Redesigning a nanobody against an ABM domain-containing protein

The starting design is a 120-residue nanobody that sits across helices, strands and a loop of its target, an ABM domain-containing protein. All structures and outcomes here come from prediction rather than measurement, and real binding may differ.

Target sequence: MKFVQIIDFETERLDEMEQLLEGARQRMEGQEGGPTHRILLKDRDTPGRYLAVIEFESFEEAMRNNERPETSQMAEQLGALCTRAPRFVNCDLVDSRELK

Starting nanobody: QVQLVESGGGVVQPGRSLRLSCAASGFILRISDIGWYRQAPGKQRELVASINADDGTTNYADSVKGRFTISRDNSKNTMYLQMNSLKPEDTAVYYCAKEPLFSIDKKLYWGQGTQVTVSS

Modelled complex:
């Protein structure tokens, strides 16, 4: 069963966040595991608020990724760019369907 | 990287007060869920007090309500636990702890602990 983390955050420094994420992607290049898909959403009603939907092949893959020291360092760097504490929810993917 | 350093423990008589400090480095306290835990000999660690990073809401174990106060100074990146009306039952090693951002499990970052002993 795929695992999904949803992150609700606010920032005025999205470009700096994108730079950090690109560096992480480069470090993971050629390695197995890590996130397999990401959707970034901007709240239409609240400027500066975003939702990230981050998918992993399984909870075990997400745990393996979480155990990397680089992941913890990245998390704190991303948090420092937020205007408030990010909120997050850990989910199992119950269903995903293409409707058209 | 993430470090938490407790201080302020000691030996005191019942009814006295102590203030514990937790100096944080490698993360920003203002956006972090952080709290105080304690472990008495032969017992499991238990939550004593916490501050929710999102709204600043504080929570206390029933055994310390009205006697202990958690606070933080974001400019010094330091959390405090004011312990008043201490009892022998409060004797324990006190730890500050932080939740990892985007945590997938319940593992916490822990300090080394500071001993508090309440005895006559």
């Amino acid at each position: 069963m795929k695992f999904v983390q949803i992150i609700d955050f606010e920032t005025e420094r999205l470009d700096e966040m994108e730079q950090l994420l690109e560096g992480a992607r480069q470090r993971m290049e050629g390695q197995e595991g890590g996130p397999t898909h990401r959707i970034l959403l901007k709240d239409r009603d609240t400027p500066g608020r975003y939702l990230a939907v981050i998918e992993f092949e399984s909870f075990e893959e997400a745990m393996r990724n979480n155990e990397r020291p680089e992941t913890s360092q990245m998390a704190e760097q991303l948090g420092a760019l937020c205007t408030r504490a990010p909120r997050f929810v850990n989910c199992d993917l119950v269903d995903s369907r293409e409707l058209k | 990287q993430v470090q938490l350093v407790e201080s302020g423990g000691g030996v005191v008589q019942p009814g006295r007060s102590l203030r514990l400090s937790c100096a944080a480095s490698g993360f920003i306290l203002r956006i972090s869920d952080i709290g105080w835990y304690r472990q008495a000999p032969g017992k499991q660690r238990e939550l004593v007090a916490s501050i929710n990073a999102d709204d600043g809401t504080t929570n206390y174990a029933d055994s310390v309500k009205g006697r202990f106060t958690i606070s933080r100074d974001n400019s010094k990146n330091t959390m405090y636990l004011q312990m008043n009306s201490l009892k022998p039952e409060d004797t324990a090693v006190y730890y500050c702890a932080k939740e990892p951002l985007f945590s997938i499990d319940k593992k916490l970052y822990w300090g080394q602990g500071t001993q508090v002993t309440v005895s006559s």

Residues are numbered sequentially along each chain, not by an antibody scheme. Of the nanobody's three binding loops, CDR3 supplies most of the interface. Its Ile104 rests in a largely hydrophobic patch around target Phe3, Phe59 and Met63, while the backbones of its Phe102 and Ser103 hydrogen-bond to target Gln5 and Asn90, respectively. Its Leu101 lies against the target helix bearing Glu76. CDR1 covers the end of that helix and the following loop, and Asp54 in CDR2 pairs with target Arg87.

Each mutant is made from the baseline, the best design so far, and compared with it. All mutations are in the nanobody.

1. Arginine 30 to serine is combined with aspartate 105 to proline. Arg30 only grazes target Cys82 and Thr83, while Asp105 lies against target Met63. The modelled interface deteriorates sharply, and the mutant cannot be placed reliably on the target. Proline restricts the backbone and may distort CDR3 beside Ile104, although either mutation could be responsible.

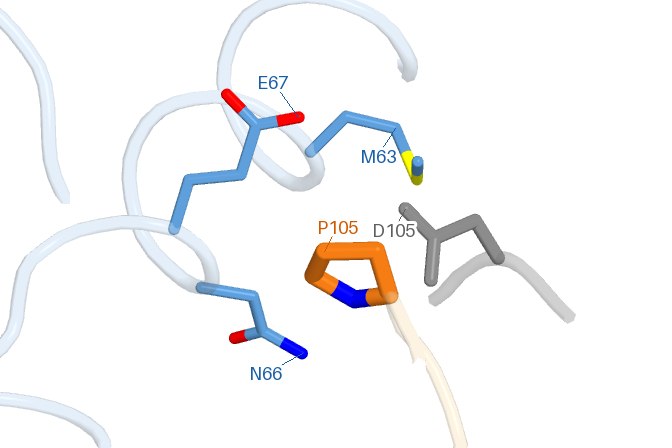
Aspartate 105 to proline, with the old side chain in gray, the new one in orange, and target Met63, Asn66 and Glu67 in blue. These views use one predicted model apiece and draw its polar contacts as dashes; only those that persist from model to model count as bonds in the text.

2. This mutant changes lysine 98 to histidine and leucine 101 to glutamine. Lys98 forms a salt bridge with target Glu76, and Leu101 rests on target Ala75 and Glu76. Predicted binding is greatly reduced, with no dependable pose to inspect. A mostly neutral histidine is probably a poor partner for glutamate, and glutamine puts a polar amide where a hydrocarbon lay against the helix.

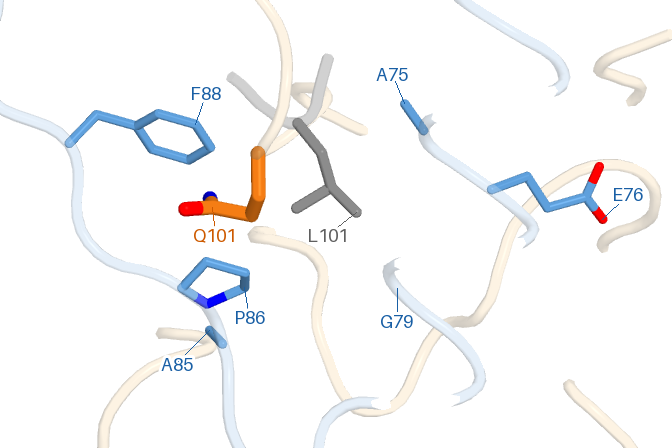
Leucine 101 to glutamine, near target Ala75, Glu76 and Phe88.

3. Aspartate 54 to phenylalanine accompanies leucine 101 to arginine. Asp54 makes the salt bridge to target Arg87, and Leu101 covers target Ala75 and Glu76. The mutant is expected to be a much weaker binder, and its position is uncertain. Losing a charge pair and pushing a new charge into a packed site are both plausible causes.

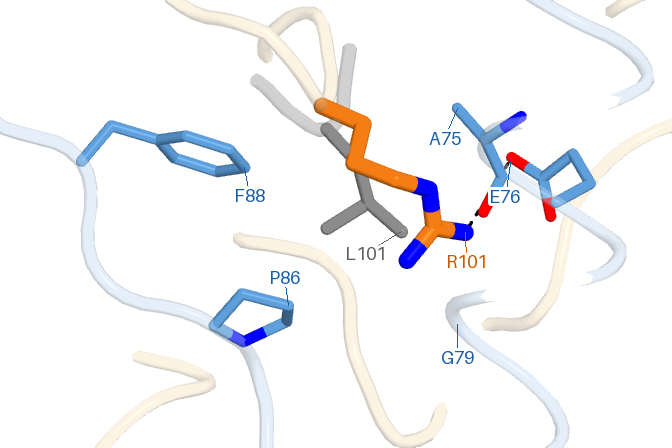
Leucine 101 to arginine, near target Ala75, Glu76 and Pro86.

4. Alanine 53 to serine is paired with leucine 101 to tryptophan. Ala53 has only marginal contact with target Ala85, whereas Leu101 sits against target Ala75 and Glu76. Predicted binding falls steeply, so the starting design remains the baseline. No reliable pose emerges. Tryptophan is hydrophobic but may be too large for the leucine site, though the serine's share in the loss is unknown.

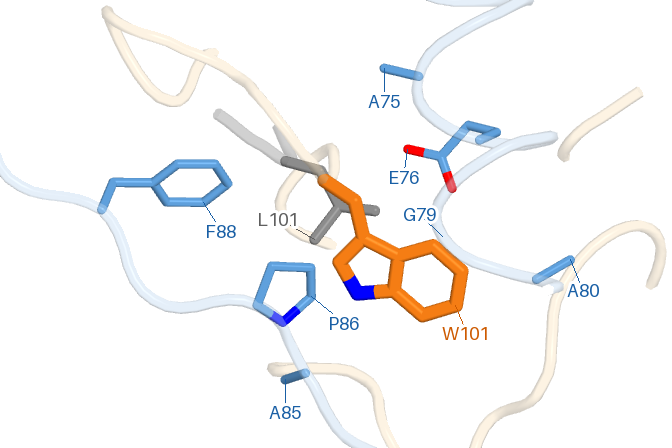
Leucine 101 to tryptophan, with target Ala75, Glu76, Gly79 and Phe88.

5. Phenylalanine 27 to isoleucine replaces a ring that leans on target Glu76. Predicted binding is essentially unchanged, and the mutation is not kept. Ile27 holds the same contact, while the backbone of nanobody Ile28 gains a hydrogen bond to target Glu76, and nanobody Arg30 gains one to the backbone of target Cys82. An aromatic ring seems unnecessary here.

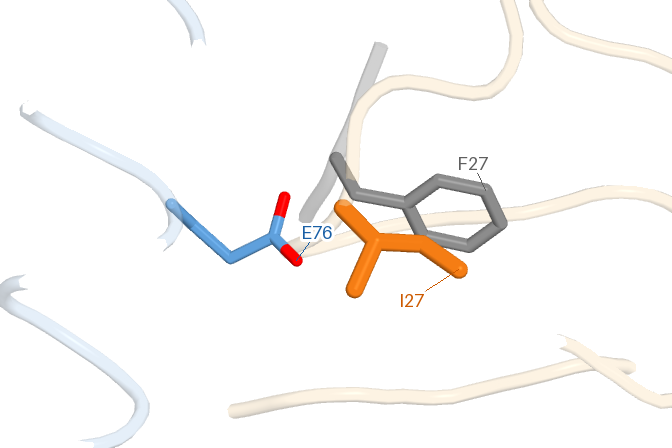
Phenylalanine 27 to isoleucine, beside target Glu76.

6. Isoleucine 28 to valine and isoleucine 31 to valine each shorten a CDR1 side chain by one carbon. Ile28 touches target Ala80, and Ile31 touches target Gly79 and Ala85. The modelled interface improves, and this mutant becomes the baseline. Both valines retain those contacts. Elsewhere, nanobody Arg30 hydrogen-bonds to the backbone of target Cys82, Leu101 reaches target Pro86, and Asp105 hydrogen-bonds to target Asn66. Smaller side chains may let the nanobody settle closer, but neither valine can be credited alone.

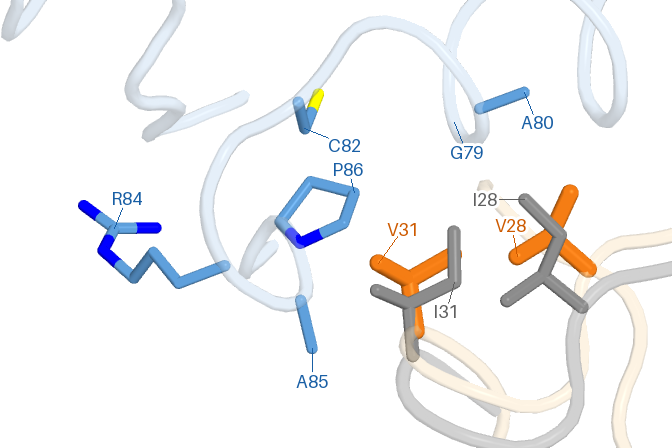
Isoleucines 28 and 31 to valine, with target Gly79, Ala80 and Ala85.

7. Isoleucine 104 to methionine alters the residue nestled among target Phe3, Phe59, Ala62, Met63 and Asn66. Predicted binding is reduced. Met104 keeps the hydrophobic contacts but leaves Asn66. Nanobody Asp105 loses its hydrogen bond to that residue and approaches the like charge of target Glu67, while nanobody Phe102 parts from target Leu78. Branched isoleucine probably seats the loop more firmly than flexible methionine does.

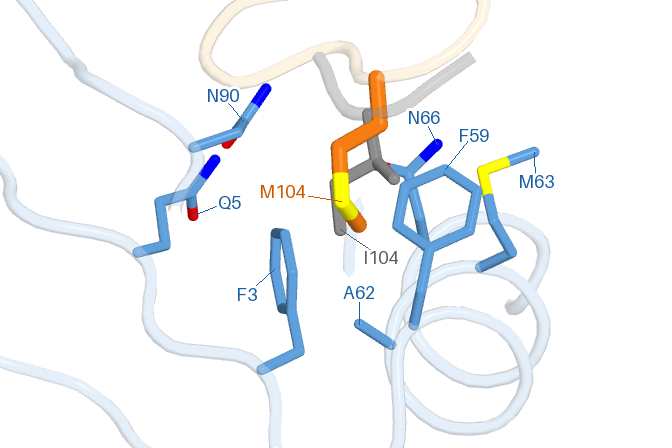
Isoleucine 104 to methionine, among target Phe3, Phe59, Met63 and Asn66.

8. Valine 31 to aspartate is made together with leucine 101 to asparagine. Val31 lies on target Gly79 and Ala85, and Leu101 on target Ala75, Glu76 and Pro86. A far weaker binder is expected, and no trustworthy arrangement of the complex is found. Both new side chains favor water, so burying them against this largely nonpolar surface is likely to be costly.

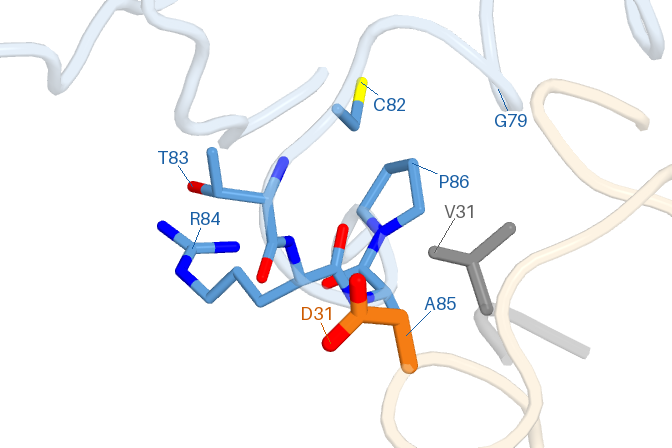
Valine 31 to aspartate, near target Gly79, Ala85 and Pro86.

9. The mutations are serine 32 to tyrosine and aspartate 54 to asparagine. Ser32 just brushes target Glu76, while Asp54 pairs with target Arg87. The modelled interface deteriorates severely, leaving the pose unresolved. Asparagine has roughly the shape of aspartate without its charge, so this result, like mutant 3, suggests that the salt bridge matters. Crowding by the tyrosine could also explain it.

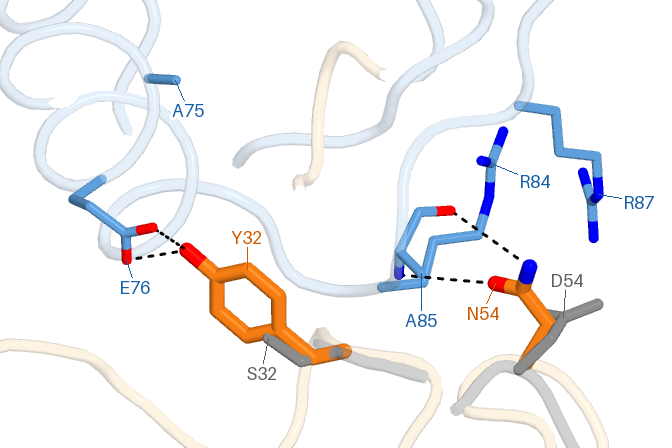
Aspartate 54 to asparagine and serine 32 to tyrosine, with target Glu76, Ala85 and Arg87.

10. Aspartate 33 to asparagine removes a charge from a CDR1 residue with no persistent target contact. Predicted binding stays about level, and the baseline keeps aspartate. Asn33 makes no lasting contact either, which probably explains the lack of effect.

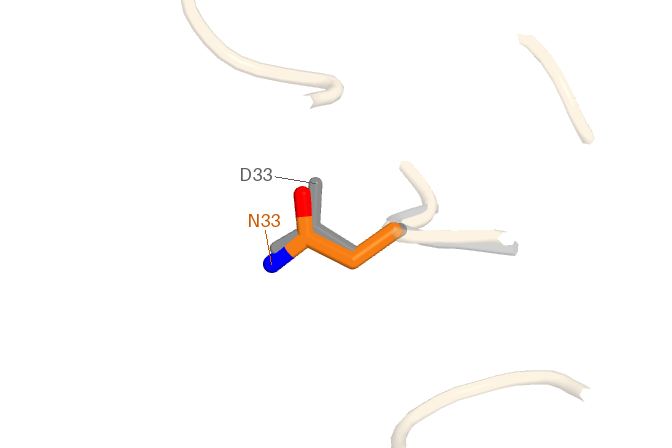
Aspartate 33 to asparagine, with no target residue near enough to show.

11. Proline 100 to arginine replaces a CDR3 residue that only skims target Glu76 and Phe88. The mutant is expected to be a stronger binder and is adopted as the baseline. Arg100 hydrogen-bonds to target Ser72 and to the backbone of target Asn66. Its long side chain appears to reach polar groups that proline cannot, and freeing the backbone from the proline ring may also help.

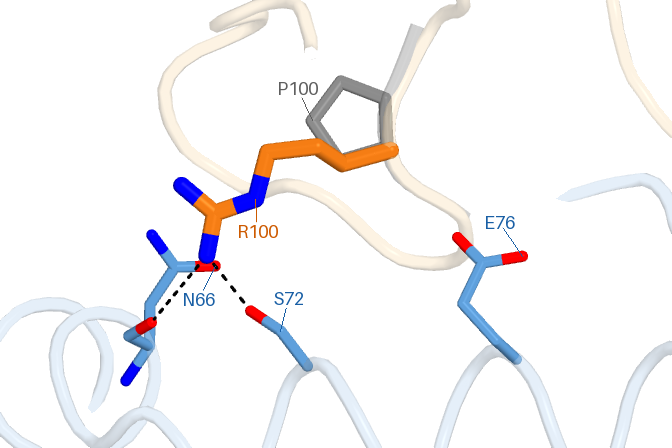
Proline 100 to arginine, with target Asn66, Ser72 and Glu76.

12. Phenylalanine 102 to serine comes with isoleucine 104 to phenylalanine. Phe102 contacts target Ile7, Ala75, Leu78, Pro86 and Phe88, and its backbone bonds to target Gln5. Ile104 occupies the patch around target Phe59, with a backbone hydrogen bond to target Asn66. The modelled interface deteriorates. Ser102 trades the old contacts for a hydrogen bond to Asn66, and Phe104 stays in the patch without its backbone bond. The salt bridge from nanobody Asp54 to target Arg87 also disappears. The larger ring may shift the nanobody, but the two mutations cannot be separated.

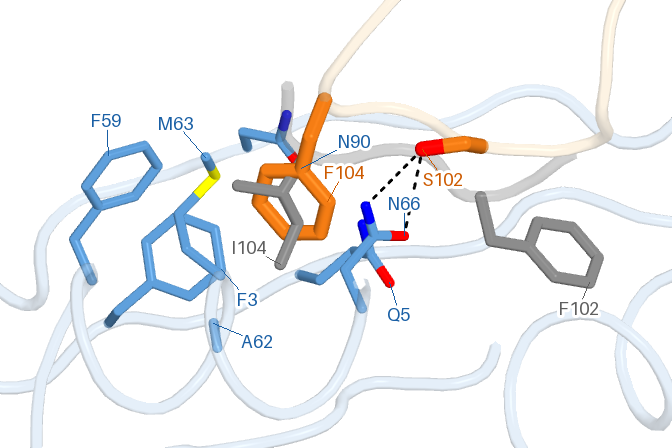
Isoleucine 104 to phenylalanine and phenylalanine 102 to serine, with target Phe3, Gln5, Phe59 and Asn66.

13. Serine 103 to lysine lengthens a residue whose backbone hydrogen-bonds to target Asn90. Predicted binding is reduced. Lys103 preserves that bond and lies against target Phe88, but its neighbors rearrange. Although nanobody Phe102 picks up target Asn66 and Thr71, it loses its bond to target Gln5, and nanobody Leu101 leaves target Glu76 and Pro86. The long side chain seems to fit only by displacing the loop.

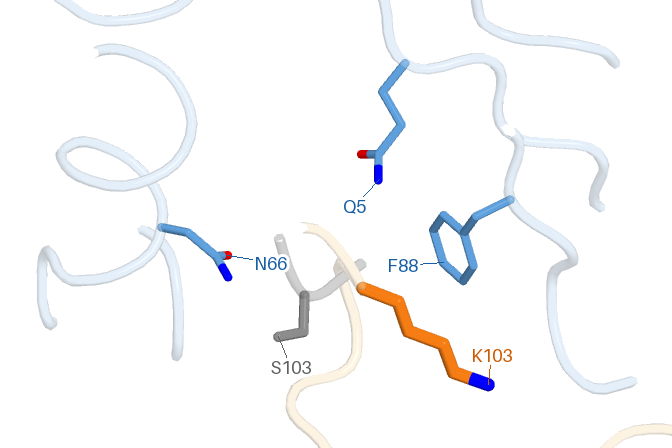
Serine 103 to lysine, near target Gln5, Asn66 and Phe88.

14. Phenylalanine 102 to glycine and serine 103 to alanine trim adjacent side chains. Phe102 spans the target surface around Ile7, Leu78 and Phe88, and the two backbones bond to target Gln5 and Asn90, respectively. Predicted binding is about the same, so the baseline stands. Gly102 keeps the Gln5 bond, Ala103 has only faint contact with target Asn66 and Asn90, and nanobody Leu101 now meets target Phe88. Despite its broad contacts, the ring appears dispensable, perhaps because leucine partly compensates.

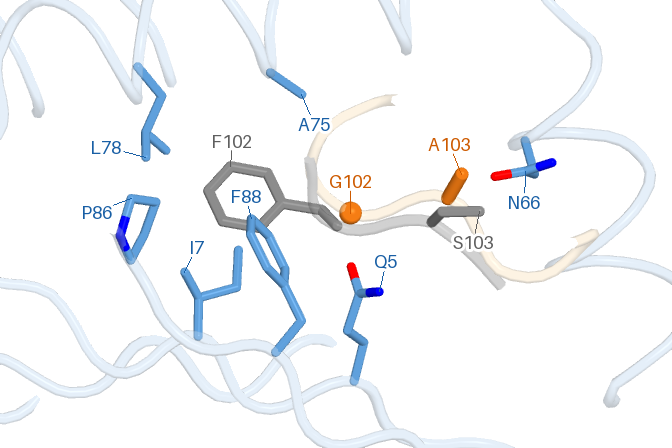
Phenylalanine 102 to glycine and serine 103 to alanine, with target Gln5, Ile7, Leu78 and Phe88.

15. Serine 103 to isoleucine puts a branched hydrocarbon on the residue whose backbone bonds to target Asn90. The modelled interface deteriorates greatly. That bond survives, but nanobody Phe102 loses its bond to target Gln5 and Leu101 loses target Pro86, as with lysine. Target Glu67 gains a salt bridge with nanobody Lys107, while nanobody Asp105 brings a like charge close to it. Taken with the lysine and alanine mutants, this suggests that position 103 has room only for a small side chain.

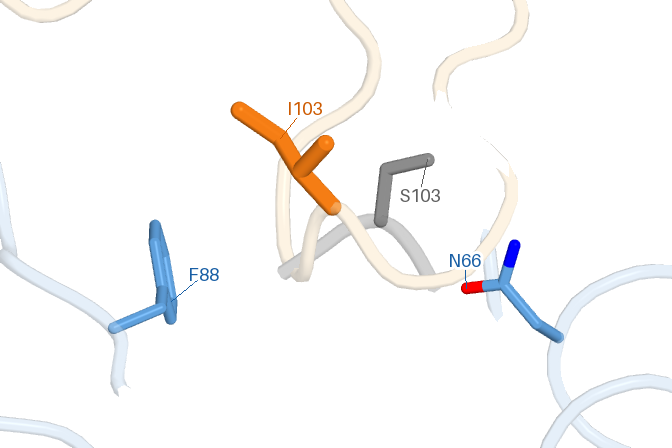
Serine 103 to isoleucine, near target Asn66 and Phe88.

16. Glycine 26 to alanine is combined with phenylalanine 102 to proline. Gly26 scarcely meets target Glu76, while Phe102 bonds through its backbone to target Gln5 and covers the surface around target Ile7 and Phe88. Predicted binding is improved, and both mutations enter the baseline. Pro102 rests against target Asn66, Thr71 and Phe88. Nanobody Ser103 takes over the backbone bond to Gln5, and Leu101 gains a backbone bond to target Ser72 while exchanging target Pro86 for Phe88. Nanobody Val31 leaves target Ala85. Proline may hold CDR3 in a favorable shape. Ala26 has no stable contact, though an indirect contribution cannot be excluded.

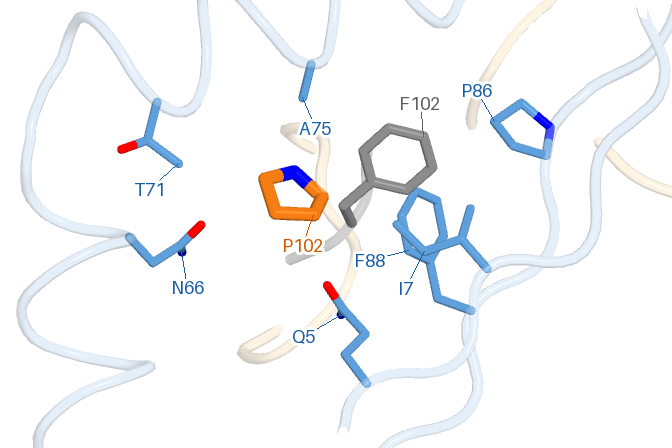
Phenylalanine 102 to proline, with target Gln5, Asn66, Thr71 and Phe88.

17. Valine 28 to phenylalanine accompanies arginine 30 to glutamate. Val28 touches target Ala80, and Arg30 hydrogen-bonds to the backbone of target Ala80 and Cys82. The mutant is expected to bind much more weakly. Phe28 still meets Ala80, but Glu30 merely grazes target Ala85, and nanobody Asp105 loses its bond to target Asn66. Glutamate cannot donate hydrogen bonds to the carbonyls at a helix end, which is a likely cause, although the bulk of Phe28 may contribute.

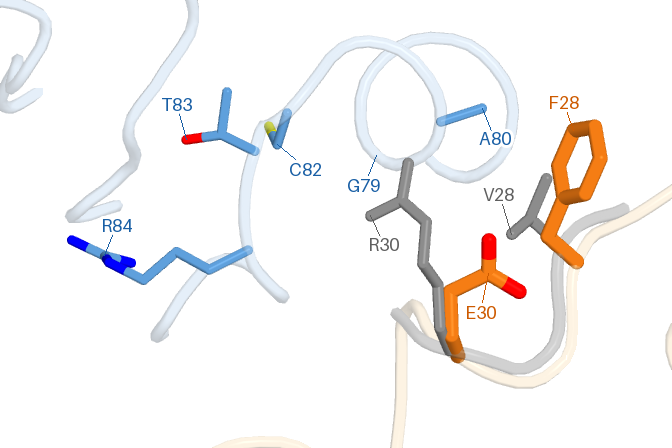
Arginine 30 to glutamate and valine 28 to phenylalanine, with target Gly79, Ala80 and Cys82.

The best design is mutant 16, which carries glycine 26 to alanine, isoleucines 28 and 31 to valine, proline 100 to arginine and phenylalanine 102 to proline. Its predicted binding is far better than that of the starting design, and its interface is modelled with moderate confidence.

Final nanobody: QVQLVESGGGVVQPGRSLRLSCAASAFVLRVSDIGWYRQAPGKQRELVASINADDGTTNYADSVKGRFTISRDNSKNTMYLQMNSLKPEDTAVYYCAKERLPSIDKKLYWGQGTQVTVSS

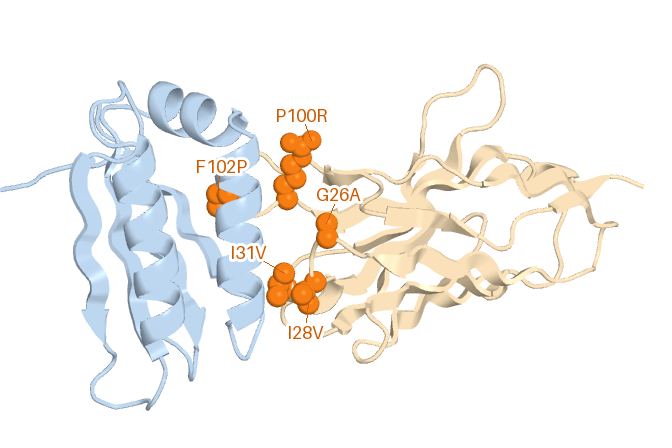
The final complex, with the target in pale blue, the nanobody in pale orange, and side chains that differ from the start as orange spheres.

Against this target, the predictions favor a CDR3 with medium-sized aliphatic anchors: Leu101 between the target's Ala75, Glu76 and Phe88, and Ile104 against its Phe3, Phe59 and Met63. Between these anchors, proline suits position 102 and a small residue suits position 103, whose backbone bonds to target Gln5 and Asn90. Arginine is preferred to proline at 100, although the hydrogen bonds it first makes are not among the final contacts.

Around this core, the predictions favor compact valines at 28 and 31 against target Ala80 and Gly79, and a hydrogen-bond donor such as Arg30 at the end of that helix. The best design also keeps Asp54 opposite target Arg87 and Lys98 opposite target Glu76. Bulk at 103 and methionine at 104 are disfavored on the evidence of single mutations. Paired mutations argue, less directly, against polar or oversized residues at 101, acidic residues at 30 or 31, proline at 105 and the loss of either salt bridge.